Substitutions in a minibinder directed against a Clostridium group-specific protein

The target, a group-specific protein from Clostridium or possibly one domain of it, has the sequence: MMNSKNQGKMELLKRKSRRNNLIKELERYVKIPSDPLLEVGVNTDFCKRVFEEINLIGDKHKIQGSNNKDTIELSKDYLIEFIKSTSINKEFARLLFYREHEIEAVKVPINDVINNINSILEILRFIDGYADFILIDDNFSFGICIERTEYFYEFCSWGIK

The starting binder, an 87-residue minibinder, has the sequence: MLRLTPEEKAQFERVMERVENRGDQAAVPQRFALLREYRRKLKESEARHAGEDPSTPEGARRKEAQIDLRYHLKLYRLRLDKWLAAQ

The binder meets the target mainly through its third helix. One end of this helix lies against a helical surface of the target that includes Lys48, Phe51 and Glu52. Its middle passes the acidic target residues Asp132 and Glu147, and its far end reaches the target loops bearing Tyr98, Tyr130 and Glu150. All structures and binding effects described here are computed, not measured. Substitutions are always in the binder, and each mutant is built on and compared with the current lead, initially the starting design.

The first mutant combines p.Arg70Ser with p.Lys74Arg, and predicted affinity falls steeply. In the lead, binder Arg70 rests against target Phe51 and Asn55 and forms a salt bridge with Glu52. Binder Lys74 lies against target Phe51 and Tyr98 and pairs with Asp132 and Glu147. The mutant cannot be placed reliably on the target. Serine gives up both reach and charge, while arginine stays positive but has a broader tip; either change could be responsible.

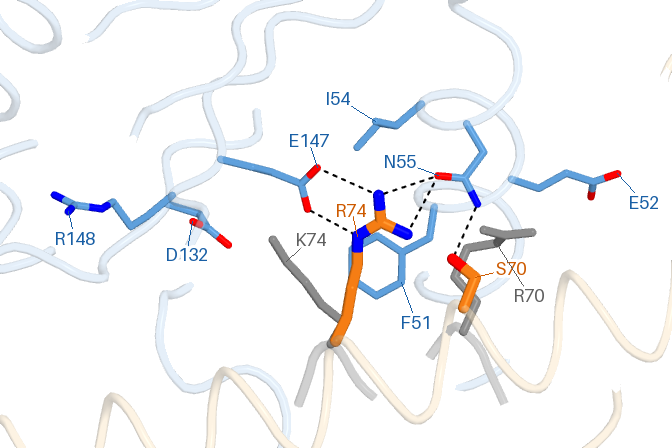
Binder p.Arg70Ser and p.Lys74Arg near target Phe51, Glu52, Asp132 and Glu147, with old side chains in gray, new ones in orange and target residues in blue. Here and below, any dashes link polar atoms that lie close in one sampled model; a bond that most other predictions lack is treated as absent in the text.

With p.Ile67Gln and p.Lys74Leu, predicted binding is weaker. Binder Ile67 lies against target Lys48 and Glu52, whereas Gln67 makes no lasting contact. Leu74 cannot form salt bridges and instead meets target Tyr130 in a different pose. Loss of the charge pairing may be what lets the binder shift.

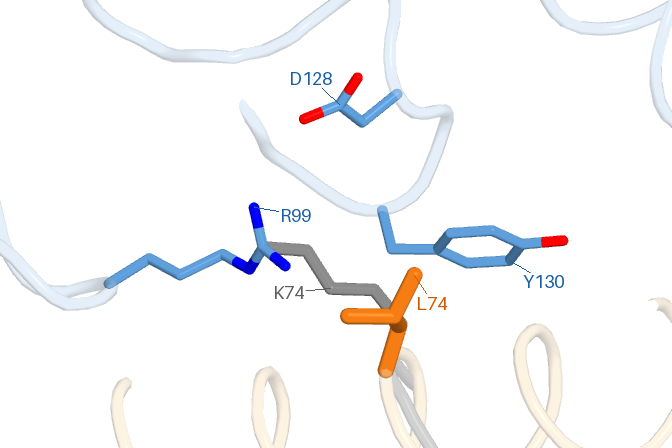
Binder p.Lys74Leu near target Arg99, Asp128 and Tyr130, with the old binder superposed on the new pose.

Pairing p.Glu46Leu with p.Lys74Gln gives a large predicted loss. Binder Glu46, in the second helix, only grazes target Asn55. Glutamine at 74 can donate hydrogen bonds but offers no charge to target Asp132 and Glu147, a plausible though unisolated reason why no dependable pose emerges.

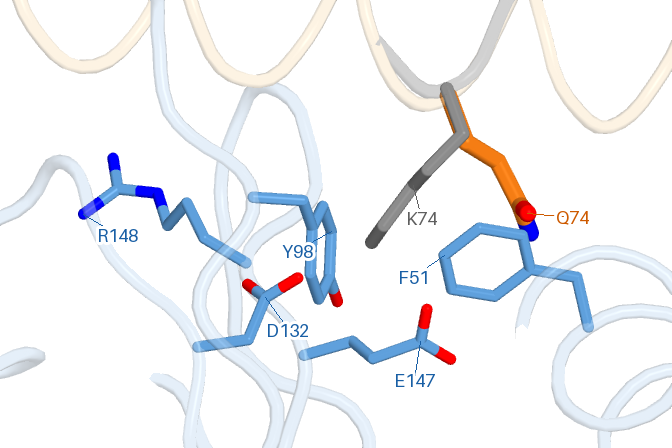
Binder p.Lys74Gln, superposed on the earlier pose, near target Phe51, Asp132 and Glu147.

The mutant carrying p.Arg77Tyr and p.Leu78Phe comes out far behind in the prediction. In the lead, binder Arg77 lies against target Glu150 and binder Leu78 against target Tyr98. The mutant's placement is uncertain. It removes a positive charge beside an acidic residue and adds rigid rings that may fit poorly.

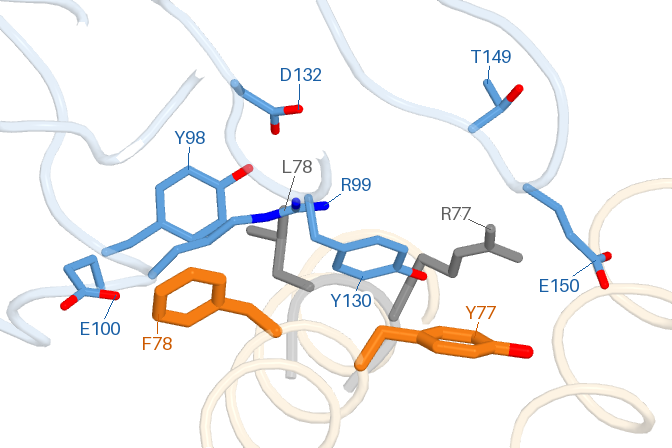
Binder p.Arg77Tyr and p.Leu78Phe near target Tyr98, Arg99 and Glu150.

On its own, p.Phe32Leu is computed to be strongly unfavorable. Binder Phe32, in the second helix, makes only glancing contact with target Glu150, yet the smaller leucine leaves the complex without a well-defined arrangement. So slight a contact does not explain the result.

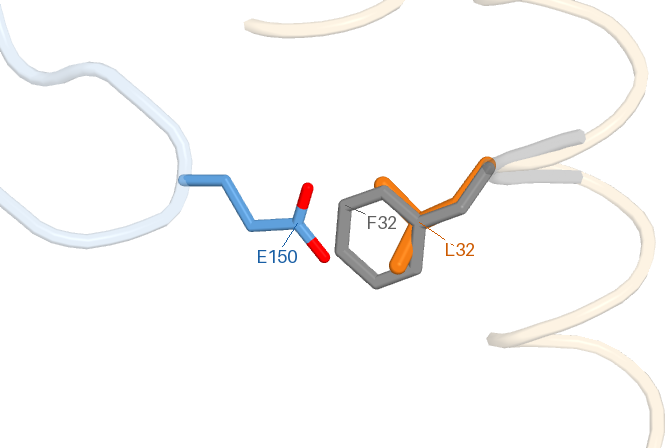
Binder p.Phe32Leu, superposed on the earlier pose, beside target Glu150.

For p.Leu78Tyr, predicted affinity drops sharply. Binder Leu78 offers a compact nonpolar surface to target Tyr98, and with tyrosine the binding geometry is unresolved. Together with the phenylalanine mutant, this suggests little tolerance for an aromatic ring here.

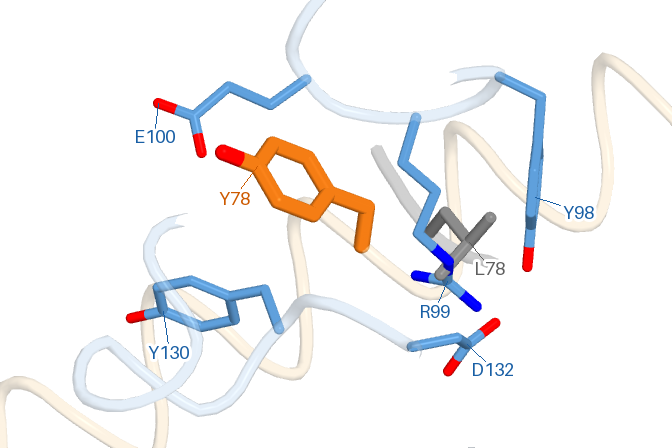
Binder p.Leu78Tyr near target Tyr98, Arg99 and Tyr130.

Combining p.Arg70Ser with p.Lys74His makes predicted binding much weaker, and no reliable pose is found. Serine is again too short to reach target Glu52 as arginine does. Histidine, shorter than lysine and mostly neutral, is probably a poor partner for target Asp132 and Glu147.

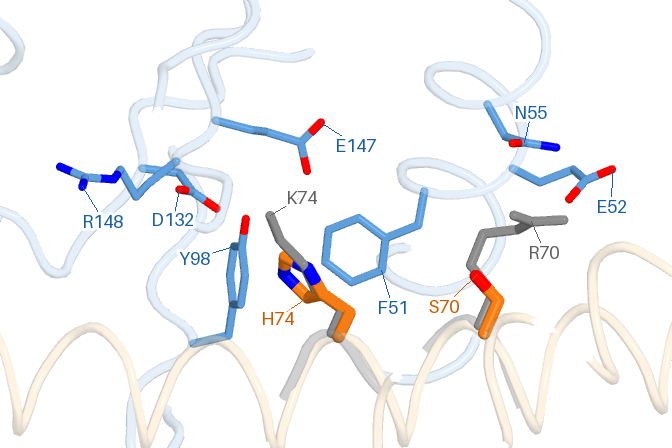
Binder p.Arg70Ser and p.Lys74His, superposed on the earlier pose, near target Glu52, Asp132 and Glu147.

A large predicted loss follows p.Arg70Lys with p.Lys82Ile. The mutant has no settled position on the target. Lysine keeps the charge at 70 but lacks the flat guanidinium group that may suit target Phe51, Glu52 and Asn55. Binder Lys82, which lies against target Tyr130, becomes branched and nonpolar. The two effects cannot be separated.

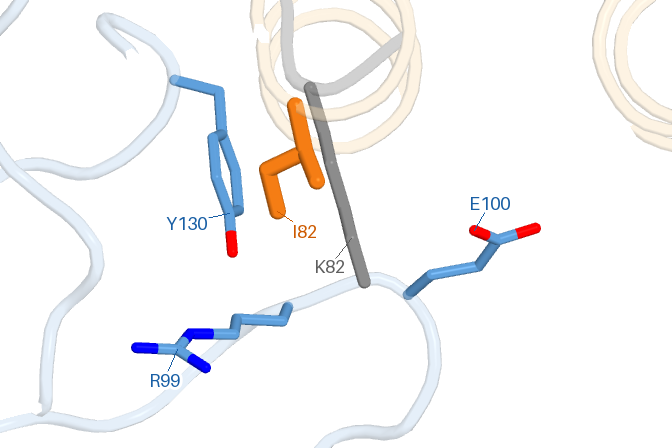
Binder p.Lys82Ile, superposed on the earlier pose, near target Arg99, Glu100 and Tyr130.

The single substitution p.Arg70Tyr falls far behind in the prediction. Tyrosine could in principle lie against target Phe51, but it cannot replace the salt bridge to Glu52, and the pose becomes indeterminate. This isolates position 70 and suggests that bulk alone cannot stand in for arginine.

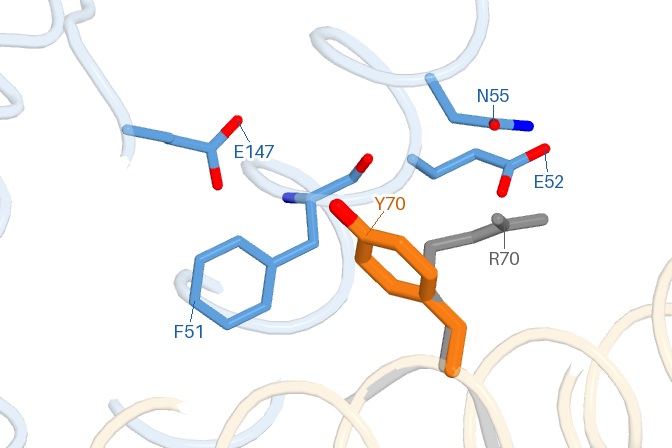
Binder p.Arg70Tyr, superposed on the earlier pose, near target Phe51, Glu52 and Asn55.

Together, p.Arg36Ala and p.Leu78Tyr are computed to be highly unfavorable. Alanine removes a positive side chain that brushes target Glu150, and again no trustworthy complex results. Because p.Leu78Tyr alone gives a similarly large predicted loss, little can be inferred about position 36.

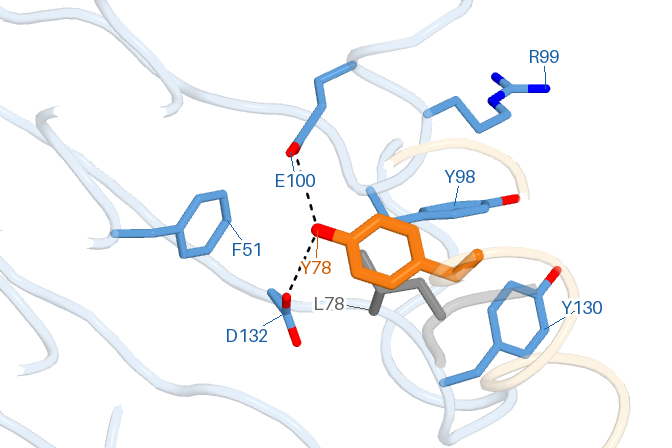
Binder p.Leu78Tyr near target Phe51, Tyr98 and Tyr130.

With p.Phe32Lys and p.Lys82Leu, predicted affinity falls markedly. Lysine at 32 might have paired with target Glu150, and leucine at 82 might have kept the contact with target Tyr130, but the pose is too uncertain to support either. The contacts leave the cause open, and the starting design is still the current lead.

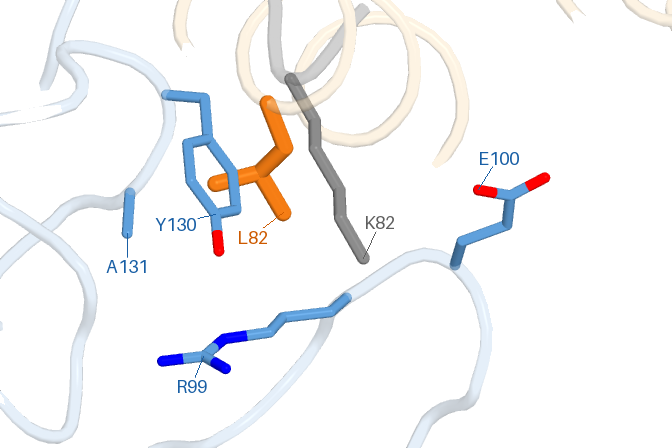
Binder p.Lys82Leu, superposed on the earlier pose, near target Arg99, Glu100 and Tyr130.

Introducing p.Ile67Pro and p.Tyr71Trp brings a large predicted loss, with no credible pose. In the lead, binder Tyr71 nestles against target Thr44, Cys47, Lys48 and Phe51. Tryptophan may be too large for this surface, and proline, lacking a backbone amide hydrogen, may distort the third helix.

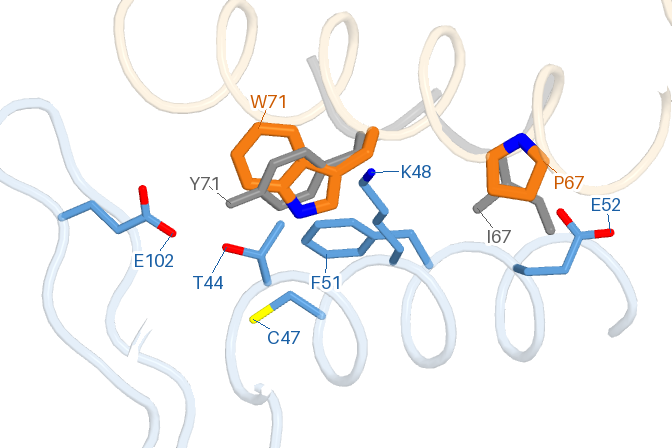
Binder p.Ile67Pro and p.Tyr71Trp, superposed on the earlier pose, near target Thr44, Cys47, Lys48 and Phe51.

The mutant with p.Arg39Asp and p.Asp81Phe shows a large predicted gain. Binder Asp81 contacts only target Tyr130, whereas Phe81 extends across Tyr130, Arg148, Thr149 and Glu150. Binder Leu84 now also meets target Tyr130, while binder Lys82 leaves it. Replacing a carboxylate near target Glu150 with a broad nonpolar ring plausibly improves packing and relieves repulsion. Position 39 makes no consistent target contact before or after, but an indirect contribution cannot be excluded. Both substitutions are carried forward in the new lead.

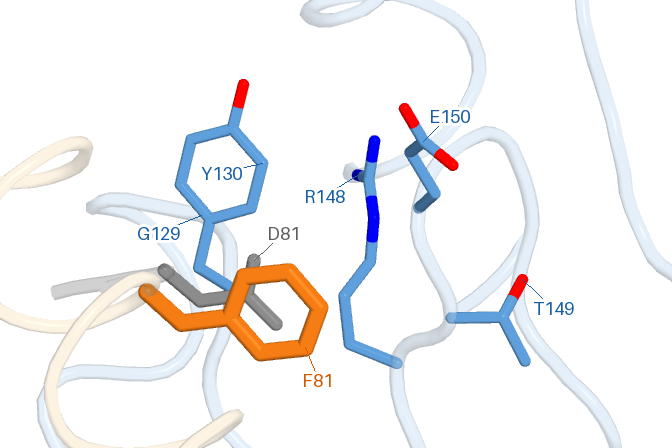
Binder p.Asp81Phe near target Tyr130, Arg148, Thr149 and Glu150.

Adding p.Lys9Glu and p.Phe32Leu makes predicted binding stronger. Binder position 9, in the first helix, has no sustained target contact with either residue, and Leu32 lies against target Glu150 as Phe32 does in the current lead. These contacts do not account for the gain. Since p.Phe32Leu alone is strongly unfavorable in the prediction for the starting design, its effect may depend on the background, or p.Lys9Glu may outweigh it. This mutant becomes the current lead.

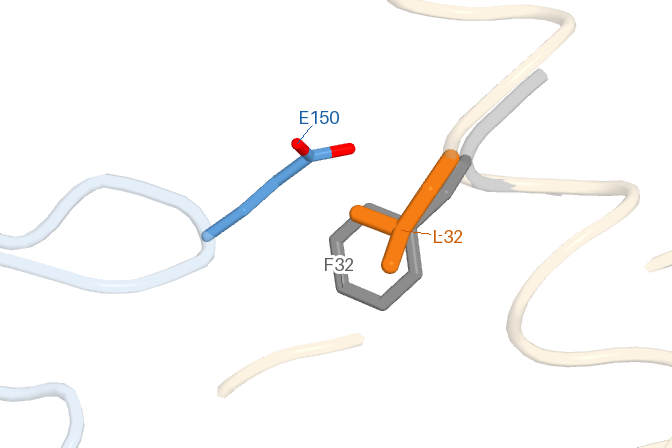
Binder p.Phe32Leu beside target Glu150.

With p.Val19Ile, predicted affinity rises. Neither side chain at this first-helix position engages the target, and the interface change noted is a lost contact between binder Leu78 and target Arg99. The extra methylene may improve packing within the binder, but the contacts give no explanation. The substitution is retained.

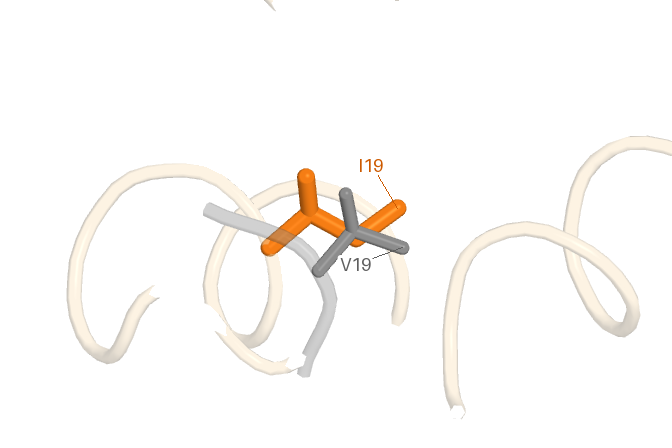
Binder p.Val19Ile, with no target residue close enough to be drawn.

The best design overall carries p.Lys9Glu, p.Val19Ile, p.Phe32Leu, p.Arg39Asp and p.Asp81Phe. It comes out far ahead of the start in the prediction, and its interface is modelled with confidence. Its sequence is: MLRLTPEEEAQFERVMERIENRGDQAAVPQRLALLREYDRKLKESEARHAGEDPSTPEGARRKEAQIDLRYHLKLYRLRLFKWLAAQ

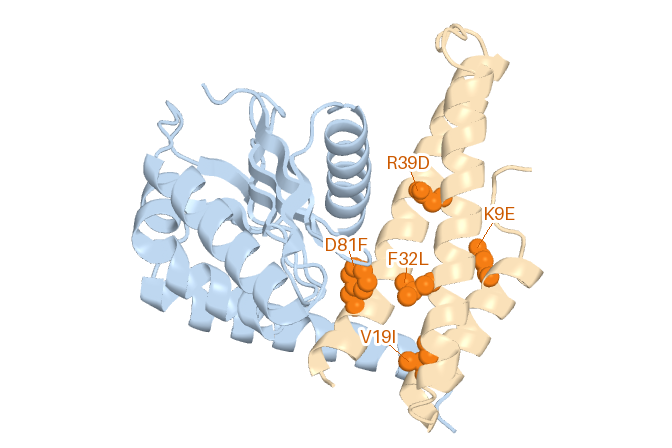
The final complex, with the target in pale blue, the binder in pale orange and side chains that differ from the start as orange spheres.

For this target, the predictions favor a helix that presents long, positive side chains to the acidic residues: binder Arg70 to target Glu52, and binder Lys74 to target Asp132 and Glu147, both also resting on target Phe51. The final model adds salt bridges from binder Arg36, Lys63 and Lys82 to target Glu150, Glu52 and Glu102, respectively, and keeps that between binder Asp68 and target Lys48. Nonpolar packing comes from binder Ile67 and Tyr71 on the helical surface, a compact Leu78 against target Tyr98, and an aromatic Phe81 across target Tyr130, Arg148 and Thr149, with binder Leu84 and Ala85 also covering Tyr130.

The predictions argue against replacing binder Arg70 or Lys74, enlarging Leu78 to an aromatic residue, or combining proline at 67 with tryptophan at 71. Only for positions 70 and 78 do single substitutions support this advice. Added bulk is favored selectively, at position 81 in combination with Asp39, and changes away from the interface, such as isoleucine at 19, can also raise predicted affinity.